The target is a contractile injection system protein of the VgrG/Pvc8 family, from Aeromonas salmonicida.

Target sequence: MAQSTGLQFTVKVGALADSTFVVASFKLEEGLNRPFNLKLEVASHQPDIDFGAVLDQPCELLVWYNGELQRRVCGVVSEFAQGDSGFRRTRYSLEVKPALWRLSLRQ

Starting antibody Fv, numbered sequentially along each chain: VH: QVQLVQSGAEVKKPGSSVKVSCKASGGSLRNHLVSWVRQAPGQGLEWMGGIVLIFGITNYAQKFQGRVTITADESTSTAYMELSSLRSEDTAVYYCARDTSSSLGTFDIWGQGTMVTVSS VL: DIQMTQSPSTLSASVGDRVTITCRASRDDVIYAAWYQQKPGKAPKLLIYLADTLQSGVPSRFSGSGSGTEFTLTISSLQPDDFATYYCQQTPGSYLVTFGGGTKVEIK

Predicted starting complex, target first:
């Protein structure tokens, strides 16, 4: 990871190994005075990843340039869906919200 | 329905600079890698670099590092590529391209191309 | 930068032939490949992304496969509209985009 040149995106989810997911695309939605919403499309060589290992877990999108961290988007996974299995990879979708989202779910 | 419209052809002298624009209509560039790809006459495609607009982070091919500057203006949905210290070998068609929402770095929307001719 | 070696550079074929074009990455951090078709005077057209996913509007005679360092584009039955130059391209682990050198498919 730190050995790559140029721009990279990586993602960490809960206790899963850092190699579990590869970022295919993202959409970061934010507005003035509004909590962000991060949508991630990822791929993994692991089919049927346990939803309990992902949902409600901490999630970080990391943006690297020449091996140096440039940006970090940190939140919790609010949605997780398994998509189609492709060539040796299974696609997944994650929705990530700020930690404040967890607090709003509790009375 | 997204279109990328580039600025017109340019004729430049060696040692000067060129700045090519790429304006998007019918869609956003914000969550995309917008890239510049050139093609010299009779030659293959050559990626020069790109910008991820939402983070304001550029990524340049090693060959062009130090000579190319890629910027964007989100308010006008316009990306720019400036190439300095022009040489005759820089004569090419310059394309801008936007990546797909399904796989970053894979380009489904291309501009019409801008011919840049470098001659004395 | 990652190098993409594309072969063959030129391919002569007849209508109806099965055509296979190969692209090899110099490093194994290429997760997926993309394939483009280009005709003279036109911008490239995306055919395949994520190694094996067909772009909308592309005929089903086109298919992609491969992983790691080796990727292929197959045209199952060559049509007259398919005589063009084809480029492979890596897609992301680093967003450092590299195109192969191209394969010109010509009438035999």
């Amino acid at each position: 990871m730190a050995q790559s040149t140029g721009l990279q995106f990586t993602v960490k989810v809960g206790a899963l190994a850092d190699s579990t997911f590869v970022v295919a695309s993202f959409k970061l939605e934010e507005g003035l005075n509004r909590p962000f919403n991060l949508k991630l499309e990822v791929a993994s060589h692991q089919p049927d990843i346990d939803f309990g290992a992902v949902l409600d877990q901490p999630c970080e999108l990391l943006v690297w340039y020449n091996g140096e961290l440039q940006r970090r988007v940190c939140g919790v996974v609010s949605e997780f869906a398994q998509g189609d299995s492709g060539f040796r990879r299974t696609r997944y979708s994650l929705e990530v919200k700020p930690a404040l989202w967890r607090l709003s779910l509790r009375q | 329905q997204v279109q990328l419209v580039q600025s017109g052809a340019e004729v430049k002298k060696p040692g000067s600079s060129v700045k090519v624009s790429c304006k998007a209509s019918g869609g956003s560039l914000r969550n995309h890698l917008v890239s510049w790809v050139r093609q010299a006459p009779g030659q293959g495609l050559e990626w020069m670099g790109g910008i991820v607009l939402i983070f304001g982070i550029t990524n340049y091919a090693q060959k062009f590092q130090g000579r190319v500057t890629i910027t964007a203006d989100e308010s006008t949905s316009t990306a720019y590529m400036e190439l300095s210290s022009l040489r005759s070998e820089d004569t090419a068609v310059y394309y801008c391209a936007r990546d797909t929402s399904s796989s970053l770095g894979t380009f489904d929307i291309w501009g019409q191309g801008t011919m840049v001719t470098v001659s004395s | 930068d990652i190098q993409m070696t594309q072969s063959p550079s030129t391919l002569s074929a007849s209508v109806g032939d099965r055509v296979t074009i190969t692209c090899r990455a110099s490093r194994d951090d290429v997760i997926y490949a993309a394939w483009y078709q280009q005709k003279p005077g036109k911008a490239p057209k995306l055919l395949i992304y994520l190694a094996d996913t067909l772009q909308s509007g592309v005929p089903s005679r086109f298919s992609g496969s491969g992983s790691g360092t080796e990727f292929t584009l197959t045209i199952s039955s060559l049509q007259p509209d398919d005589f063009a130059t084809y480029y492979c391209q890596q897609t992301p682990g680093s967003y450092l985009v590299t195109f192969g050198g191209g394969t010109k498919v010509e009438i035999k």

All structures and outcomes here are computed from models of the binding interface, not measured.

Q: Heavy-chain Leu104 lies against target Ser25 and Phe26, while heavy-chain Ser103 and light-chain Ser94 only graze the target. What happens with Leu104Phe, Ser103Glu and Ser94Asn together?

A: The variant is computed to be strongly favorable and becomes the reference. Phe104 keeps a backbone hydrogen bond to target Ala24 and also reaches target Phe9. Asn94 hydrogen-bonds to target Gln3 and the backbones of Thr5 and Leu7, while Glu103 stays peripheral. Aromatic packing and new polar contacts could both contribute.

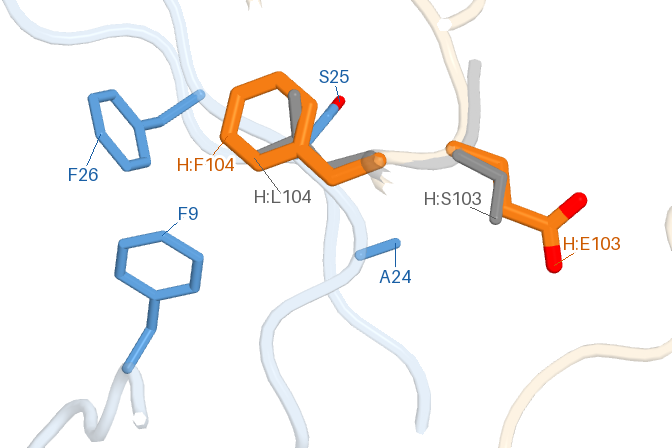
Heavy-chain Leu104Phe and Ser103Glu near target Phe9, Ala24, Ser25 and Phe26, with old side chains gray, new ones orange and target residues blue. Throughout, dashed lines are the polar contacts of just the one model drawn; a bond that most other predictions lack is treated as absent in the text.

Q: Heavy-chain Asn59 touches target Gly6 and Leu7, and light-chain Asn94 holds its new hydrogen bonds. How do Asn59Leu and Asn94Tyr compare?

A: They are computed to be unfavorable, so the reference stands. Leu59 meets target Leu7 and Tyr65. Tyr94 turns toward target Gln8, Phe9 and Val23, giving up the bonds to Gln3 and Thr5, which its new contacts may not repay.

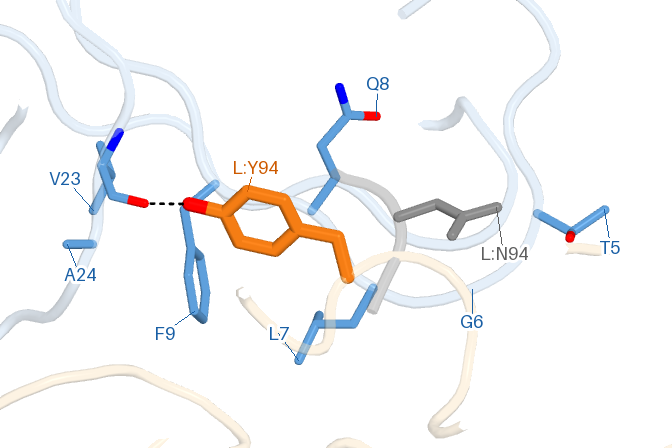
Light-chain Asn94Tyr with target Thr5 through Phe9, Val23 and Ala24.

Q: Heavy-chain Thr58 brushes target Tyr65, and light-chain Thr91 has no lasting target contact. What about Thr58Arg with Thr91Asn?

A: This pair is computed to be favorable and is carried forward. Neither position gains a contact, though light-chain Leu96 now meets target Gly6. The contacts leave the improvement largely unexplained.

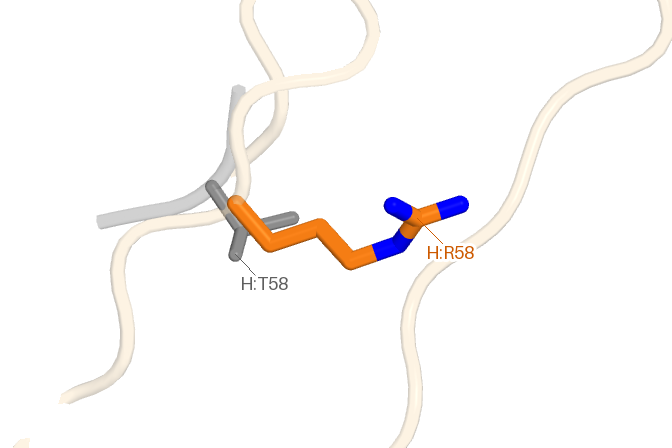
Heavy-chain Thr58Arg, with no target residue close enough to draw.

Q: Heavy-chain Asn59 now rests on target Tyr65, light-chain Tyr32 hydrogen-bonds to target Arg89, and light-chain Asn94 binds along target Thr5 to Leu7. What do Asn59Ile, Tyr32Gln and Asn94Phe do?

A: The computed effect is strongly unfavorable. Ile59 adds target Leu7, but Gln32 loses contact and Phe94 meets only target Gln8. The lost hydrogen bonds at either light-chain position could be responsible.

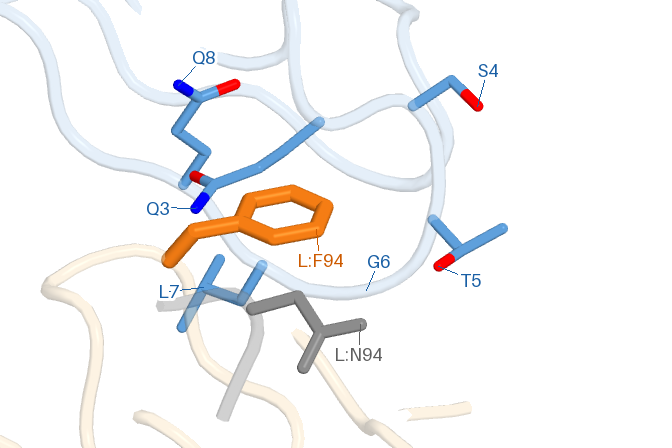
Light-chain Asn94Phe beside target Gln3 through Gln8.

Q: Heavy-chain Phe104 sits against target Phe9, Ser25 and Phe26. What if Phe104Tyr accompanies light-chain Asn94Phe, which again replaces the partner of target Thr5 to Leu7?

A: This is also computed to be strongly unfavorable. Tyr104 gains a hydrogen bond to the target Phe26 backbone but leaves Phe9, and Phe94 again loses the asparagine's bonds. Every variant with an aromatic at light-chain 94 has fallen behind, suggesting that a small polar side chain better suits this stretch of backbone.

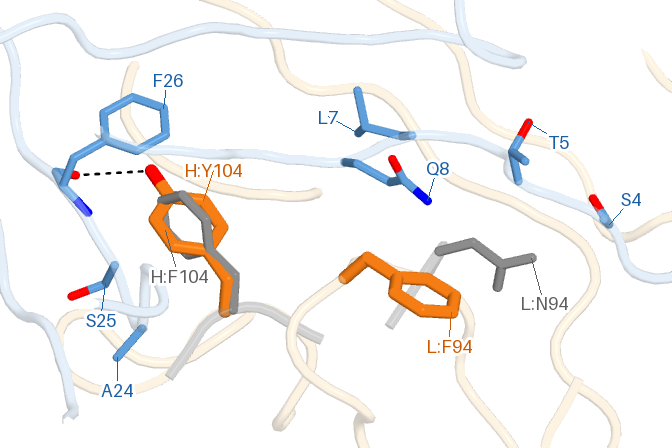
Light-chain Asn94Phe and heavy-chain Phe104Tyr near target Thr5, Leu7, Gln8 and Ala24 through Phe26.

Q: Light-chain Tyr32 engages target Arg89, light-chain Asp52 has no regular partner, and light-chain Tyr95 covers target Leu7 and Phe9. How do Tyr32Lys, Asp52Ser and Tyr95Leu fare?

A: Together they are computed to be strongly unfavorable. Lys32 loses Arg89, Ser52 remains unengaged, and Leu95 keeps the tyrosine's neighbors. Smaller coverage at 95 may matter, as may adding positive charge and removing negative charge near the target's arginines.

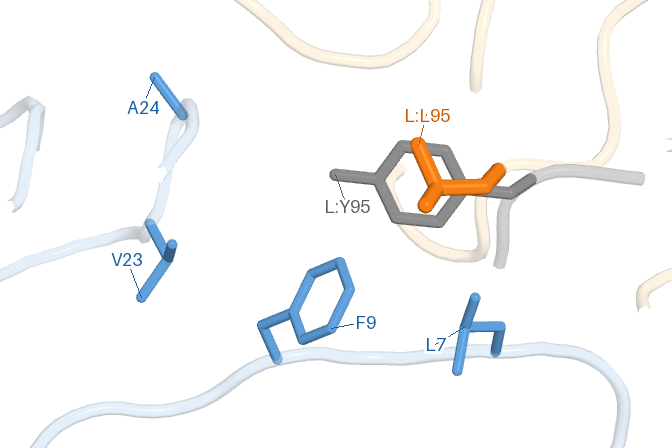
Light-chain Tyr95Leu with target Leu7, Phe9, Val23 and Ala24.

Q: Heavy-chain Leu33 contacts target Phe9, and heavy-chain Val52 contacts target Leu7. What comes of Leu33Ile with Val52Leu?

A: The result is computed to be favorable, and this becomes the reference. Ile33 only skims target Leu7, while Leu52 reaches both Phe9 and Phe26. The longer side chain plausibly fills this hydrophobic patch better, although neither substitution is tested alone.

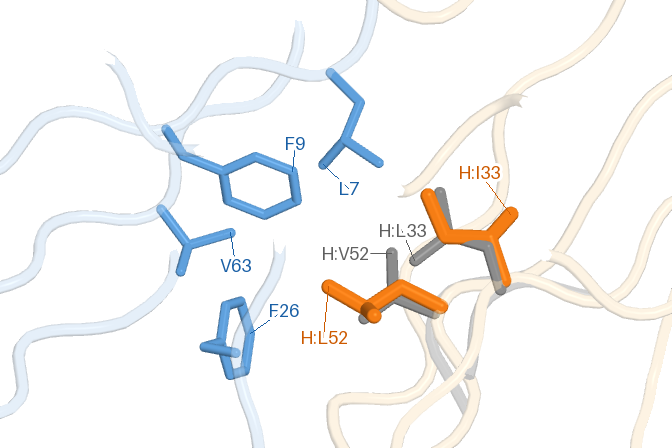
Heavy-chain Val52Leu and Leu33Ile among target Leu7, Phe9, Phe26 and Val63.

Q: Heavy-chain Phe55 nestles among target Phe26, Leu28, Val63 and Arg71, heavy-chain Ile57 meets target Tyr65 and Gln70, and light-chain Tyr95 covers target Leu7 and Phe9. What about Phe55Met, Ile57Met and Tyr95Gln?

A: The set is computed to be unfavorable. Met55 loses Leu28, Met57 adds Leu7 and Val63, and Gln95 keeps the same partners. Flexible chains may fit these nonpolar surfaces less snugly than rings do.

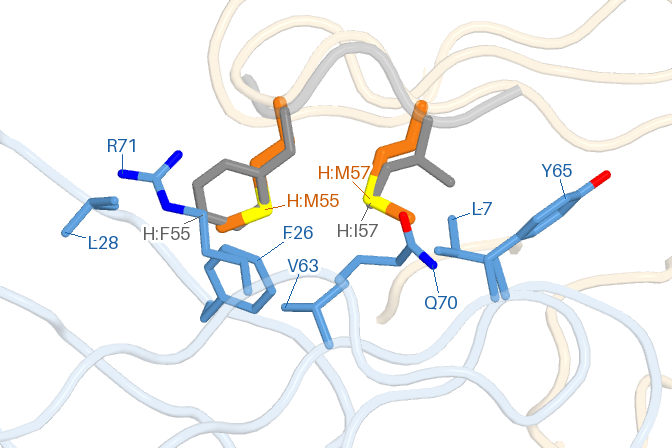
Heavy-chain Phe55Met and Ile57Met with target Leu7, Phe26, Leu28, Val63, Tyr65, Gln70 and Arg71.

Q: Heavy-chain Ile57 leans on target Tyr65 and Gln70, while heavy-chain Glu103 skirts target Ala24 and Ser25. What follows from Ile57Lys and Glu103Ile?

A: A strongly unfavorable change is computed. Lys57 hydrogen-bonds to Gln70 but leaves Tyr65, and Ile103 settles against Ala24. Heavy-chain Ser102 loses its backbone hydrogen bond to target Arg91. That loss, or a charge beside nonpolar target Leu7, may be the cost.

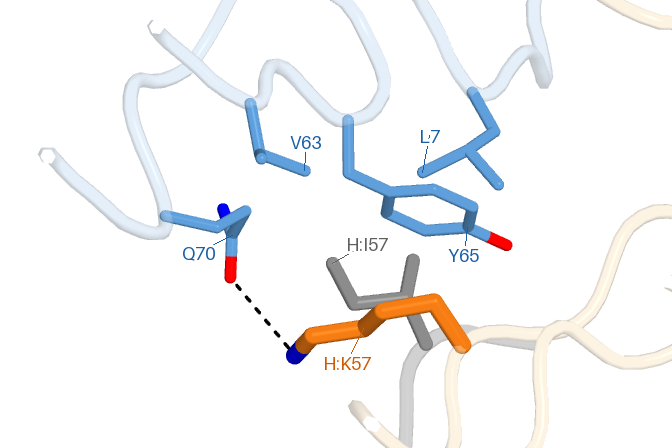
Heavy-chain Ile57Lys near target Leu7, Val63, Tyr65 and Gln70.

Q: Heavy-chain Ser102 bonds to target Arg91 through its backbone, and light-chain Ile31 touches target Arg89. What is the effect of Ser102Asp with Ile31Ser?

A: It is computed to be neutral, leaving the reference in place. Asp102 keeps the bond, which needs no particular side chain. Ser31 loses Arg89, so that contact is either minor or offset by the aspartate.

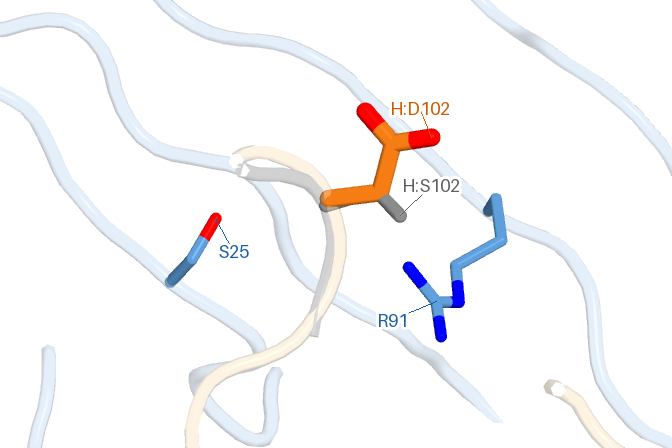
Heavy-chain Ser102Asp with target Ser25 and Arg91.

Q: With heavy-chain Glu103 at the edge of target Ala24 and Ser25, and light-chain Ile31 against target Arg89, how do Glu103Arg and Ile31Val do?

A: This variant is computed to be strongly unfavorable. Arg103 stays peripheral, Val31 loses Arg89, and the heavy-chain Ser102 bond to target Arg91 disappears. Since losing the Ile31 contact was tolerated before, suspicion falls on the charge reversal near Arg91.

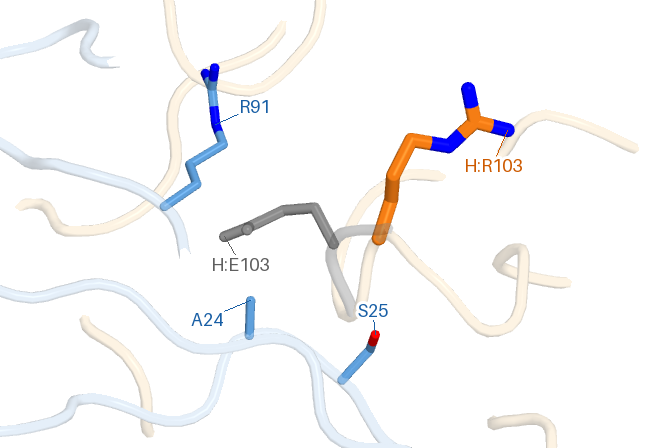
Heavy-chain Glu103Arg near target Ala24, Ser25 and Arg91.

Q: Heavy-chain Arg58 now makes a backbone hydrogen bond to target Tyr65, and light-chain Gly93 lightly touches target Leu7 and Gln8. What about Arg58Lys and Gly93Ser?

A: The pair is computed to make little difference and is not kept. Lys58 preserves the bond and the charge, and Ser93 remains marginal. Small contact gains and losses elsewhere may cancel.

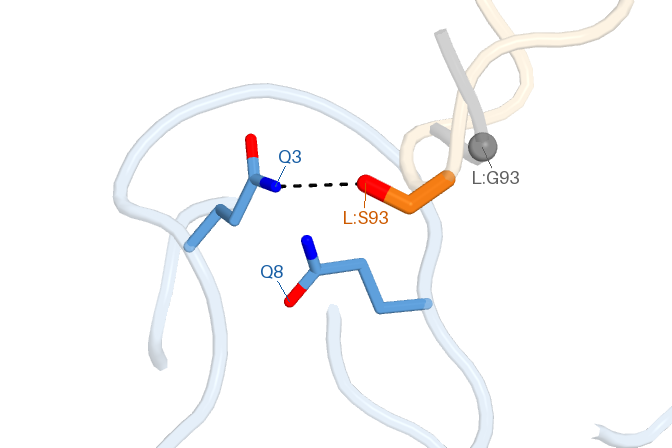
Light-chain Gly93Ser with target Gln3 and Gln8.

Q: Heavy-chain Phe55 sits among target Phe26, Leu28, Val63 and Arg71, heavy-chain Ser102 bonds to target Arg91, and light-chain Leu96 touches target Gly6. What happens with Phe55Asp, Ser102Asp and Leu96Phe?

A: The combination is computed to be strongly unfavorable, and the model cannot place the antibody reliably, so new contacts are unknown. Ser102Asp was tolerated earlier. Burying a charge at 55 is the likeliest problem, though a bulkier residue at 96 could contribute.

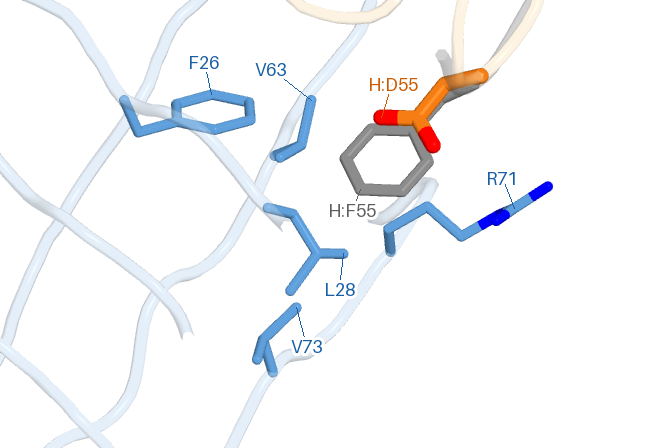
Heavy-chain Phe55Asp, laid onto the reference pose, with target Phe26, Leu28, Val63, Arg71 and Val73.

Q: Heavy-chain Asn31 contacts target Lys27 and hydrogen-bonds to the Leu28 backbone, while heavy-chain Phe104 meets target Phe9, Ser25 and Phe26. How do Asn31Gly and Phe104Tyr compare?

A: They are computed to be unfavorable. Tyr104 keeps its neighbors this time and again bonds to the target Phe26 backbone. Gly31 has no side chain to replace the asparagine's contacts, a plausible cause, though a cost from the tyrosine cannot be excluded.

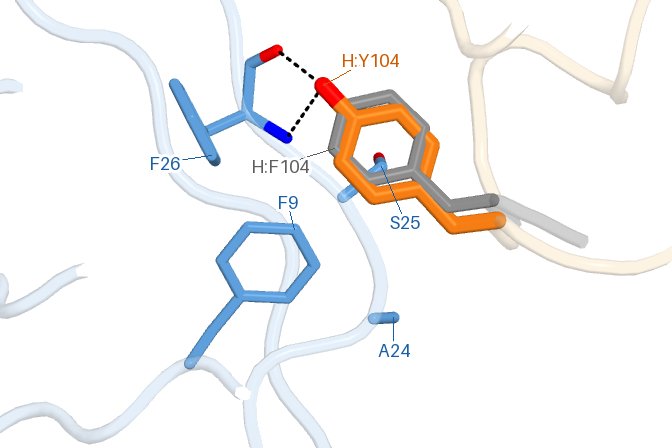
Heavy-chain Phe104Tyr with target Phe9, Ala24, Ser25 and Phe26.

Q: Heavy-chain Glu103 grazes target Ala24 and Ser25, and light-chain Asn94 engages target Thr5 to Leu7. What do Glu103Pro and Asn94Ser bring?

A: The outcome is computed to be strongly unfavorable. Pro103 rests on Ala24, and Ser94 retains only the backbone bond to Leu7. As in every variant replacing Glu103, heavy-chain Ser102 lets go of target Arg91, hinting that the glutamate supports this contact indirectly.

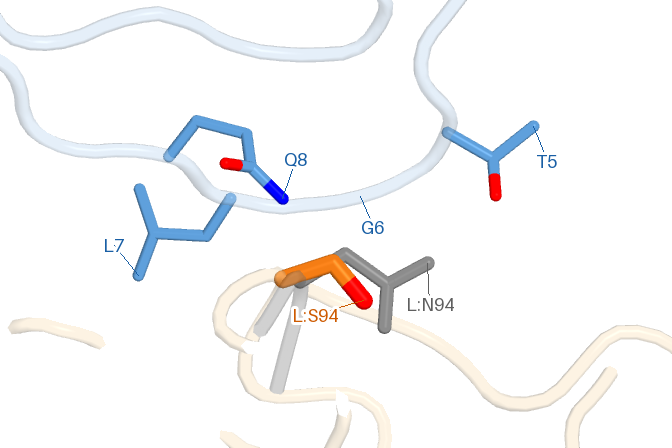
Light-chain Asn94Ser beside target Thr5 through Gln8.

Q: Heavy-chain Ile33 skims target Leu7, and heavy-chain Ile57 lies against target Tyr65 and Gln70. What about Ile33Leu with Ile57Leu?

A: These substitutions are computed to be unfavorable and are not kept. Leu33 makes no lasting contact, Leu57 trades Tyr65 for Leu7, and heavy-chain Asn59 also loses Tyr65. With hydrophobicity nearly unchanged, side-chain shape is the likely difference.

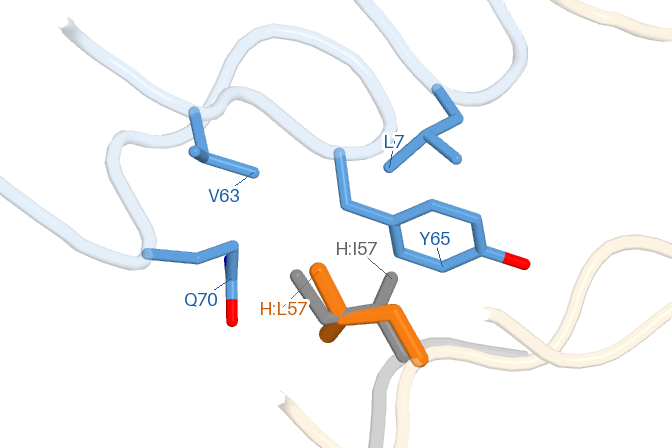
Heavy-chain Ile57Leu with target Leu7, Val63, Tyr65 and Gln70.

The best design carries heavy-chain Leu33Ile, Val52Leu, Thr58Arg, Ser103Glu and Leu104Phe, plus light-chain Thr91Asn and Ser94Asn. It is computed to be strongly favorable relative to the start, with a confidently predicted interface.

Final sequence: VH: QVQLVQSGAEVKKPGSSVKVSCKASGGSLRNHIVSWVRQAPGQGLEWMGGILLIFGIRNYAQKFQGRVTITADESTSTAYMELSSLRSEDTAVYYCARDTSSEFGTFDIWGQGTMVTVSS VL: DIQMTQSPSTLSASVGDRVTITCRASRDDVIYAAWYQQKPGKAPKLLIYLADTLQSGVPSRFSGSGSGTEFTLTISSLQPDDFATYYCQQNPGNYLVTFGGGTKVEIK

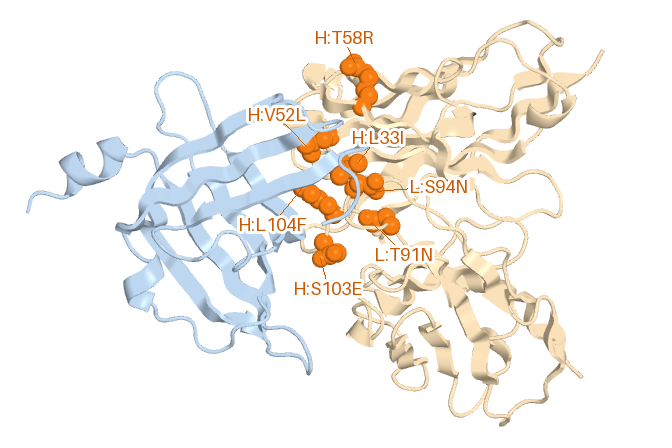
The final complex, with the target pale blue, the binder pale orange and side chains that differ from the start as orange spheres.

The predictions favor a binder that covers the target's hydrophobic strand surface, around Leu7, Phe9, Phe26, Leu28 and Val63, with well-fitted nonpolar side chains: heavy-chain Leu52, Phe55 and Phe104, and light-chain Tyr95. Beside these, they favor branched heavy-chain Ile57 against target Tyr65 and Gln70.

At the edges, they favor polar partners: light-chain Asn94 along target Thr5 to Leu7, heavy-chain Asn31 at the Leu28 backbone, and heavy-chain Arg30 in a salt bridge with target Glu30. Heavy-chain 101, 102 and 104 add backbone hydrogen bonds to target Ser25, Arg91 and Ala24, and acidic heavy-chain Glu103 seems worth keeping despite little direct contact.

Because substitutions came in groups, the cautions are inferences. The predictions argue against charge at heavy-chain 55 or 57, positive charge near target Arg89 and Arg91, aromatics at light-chain 94, and trading the rings at heavy-chain 55 and light-chain 95 for flexible chains.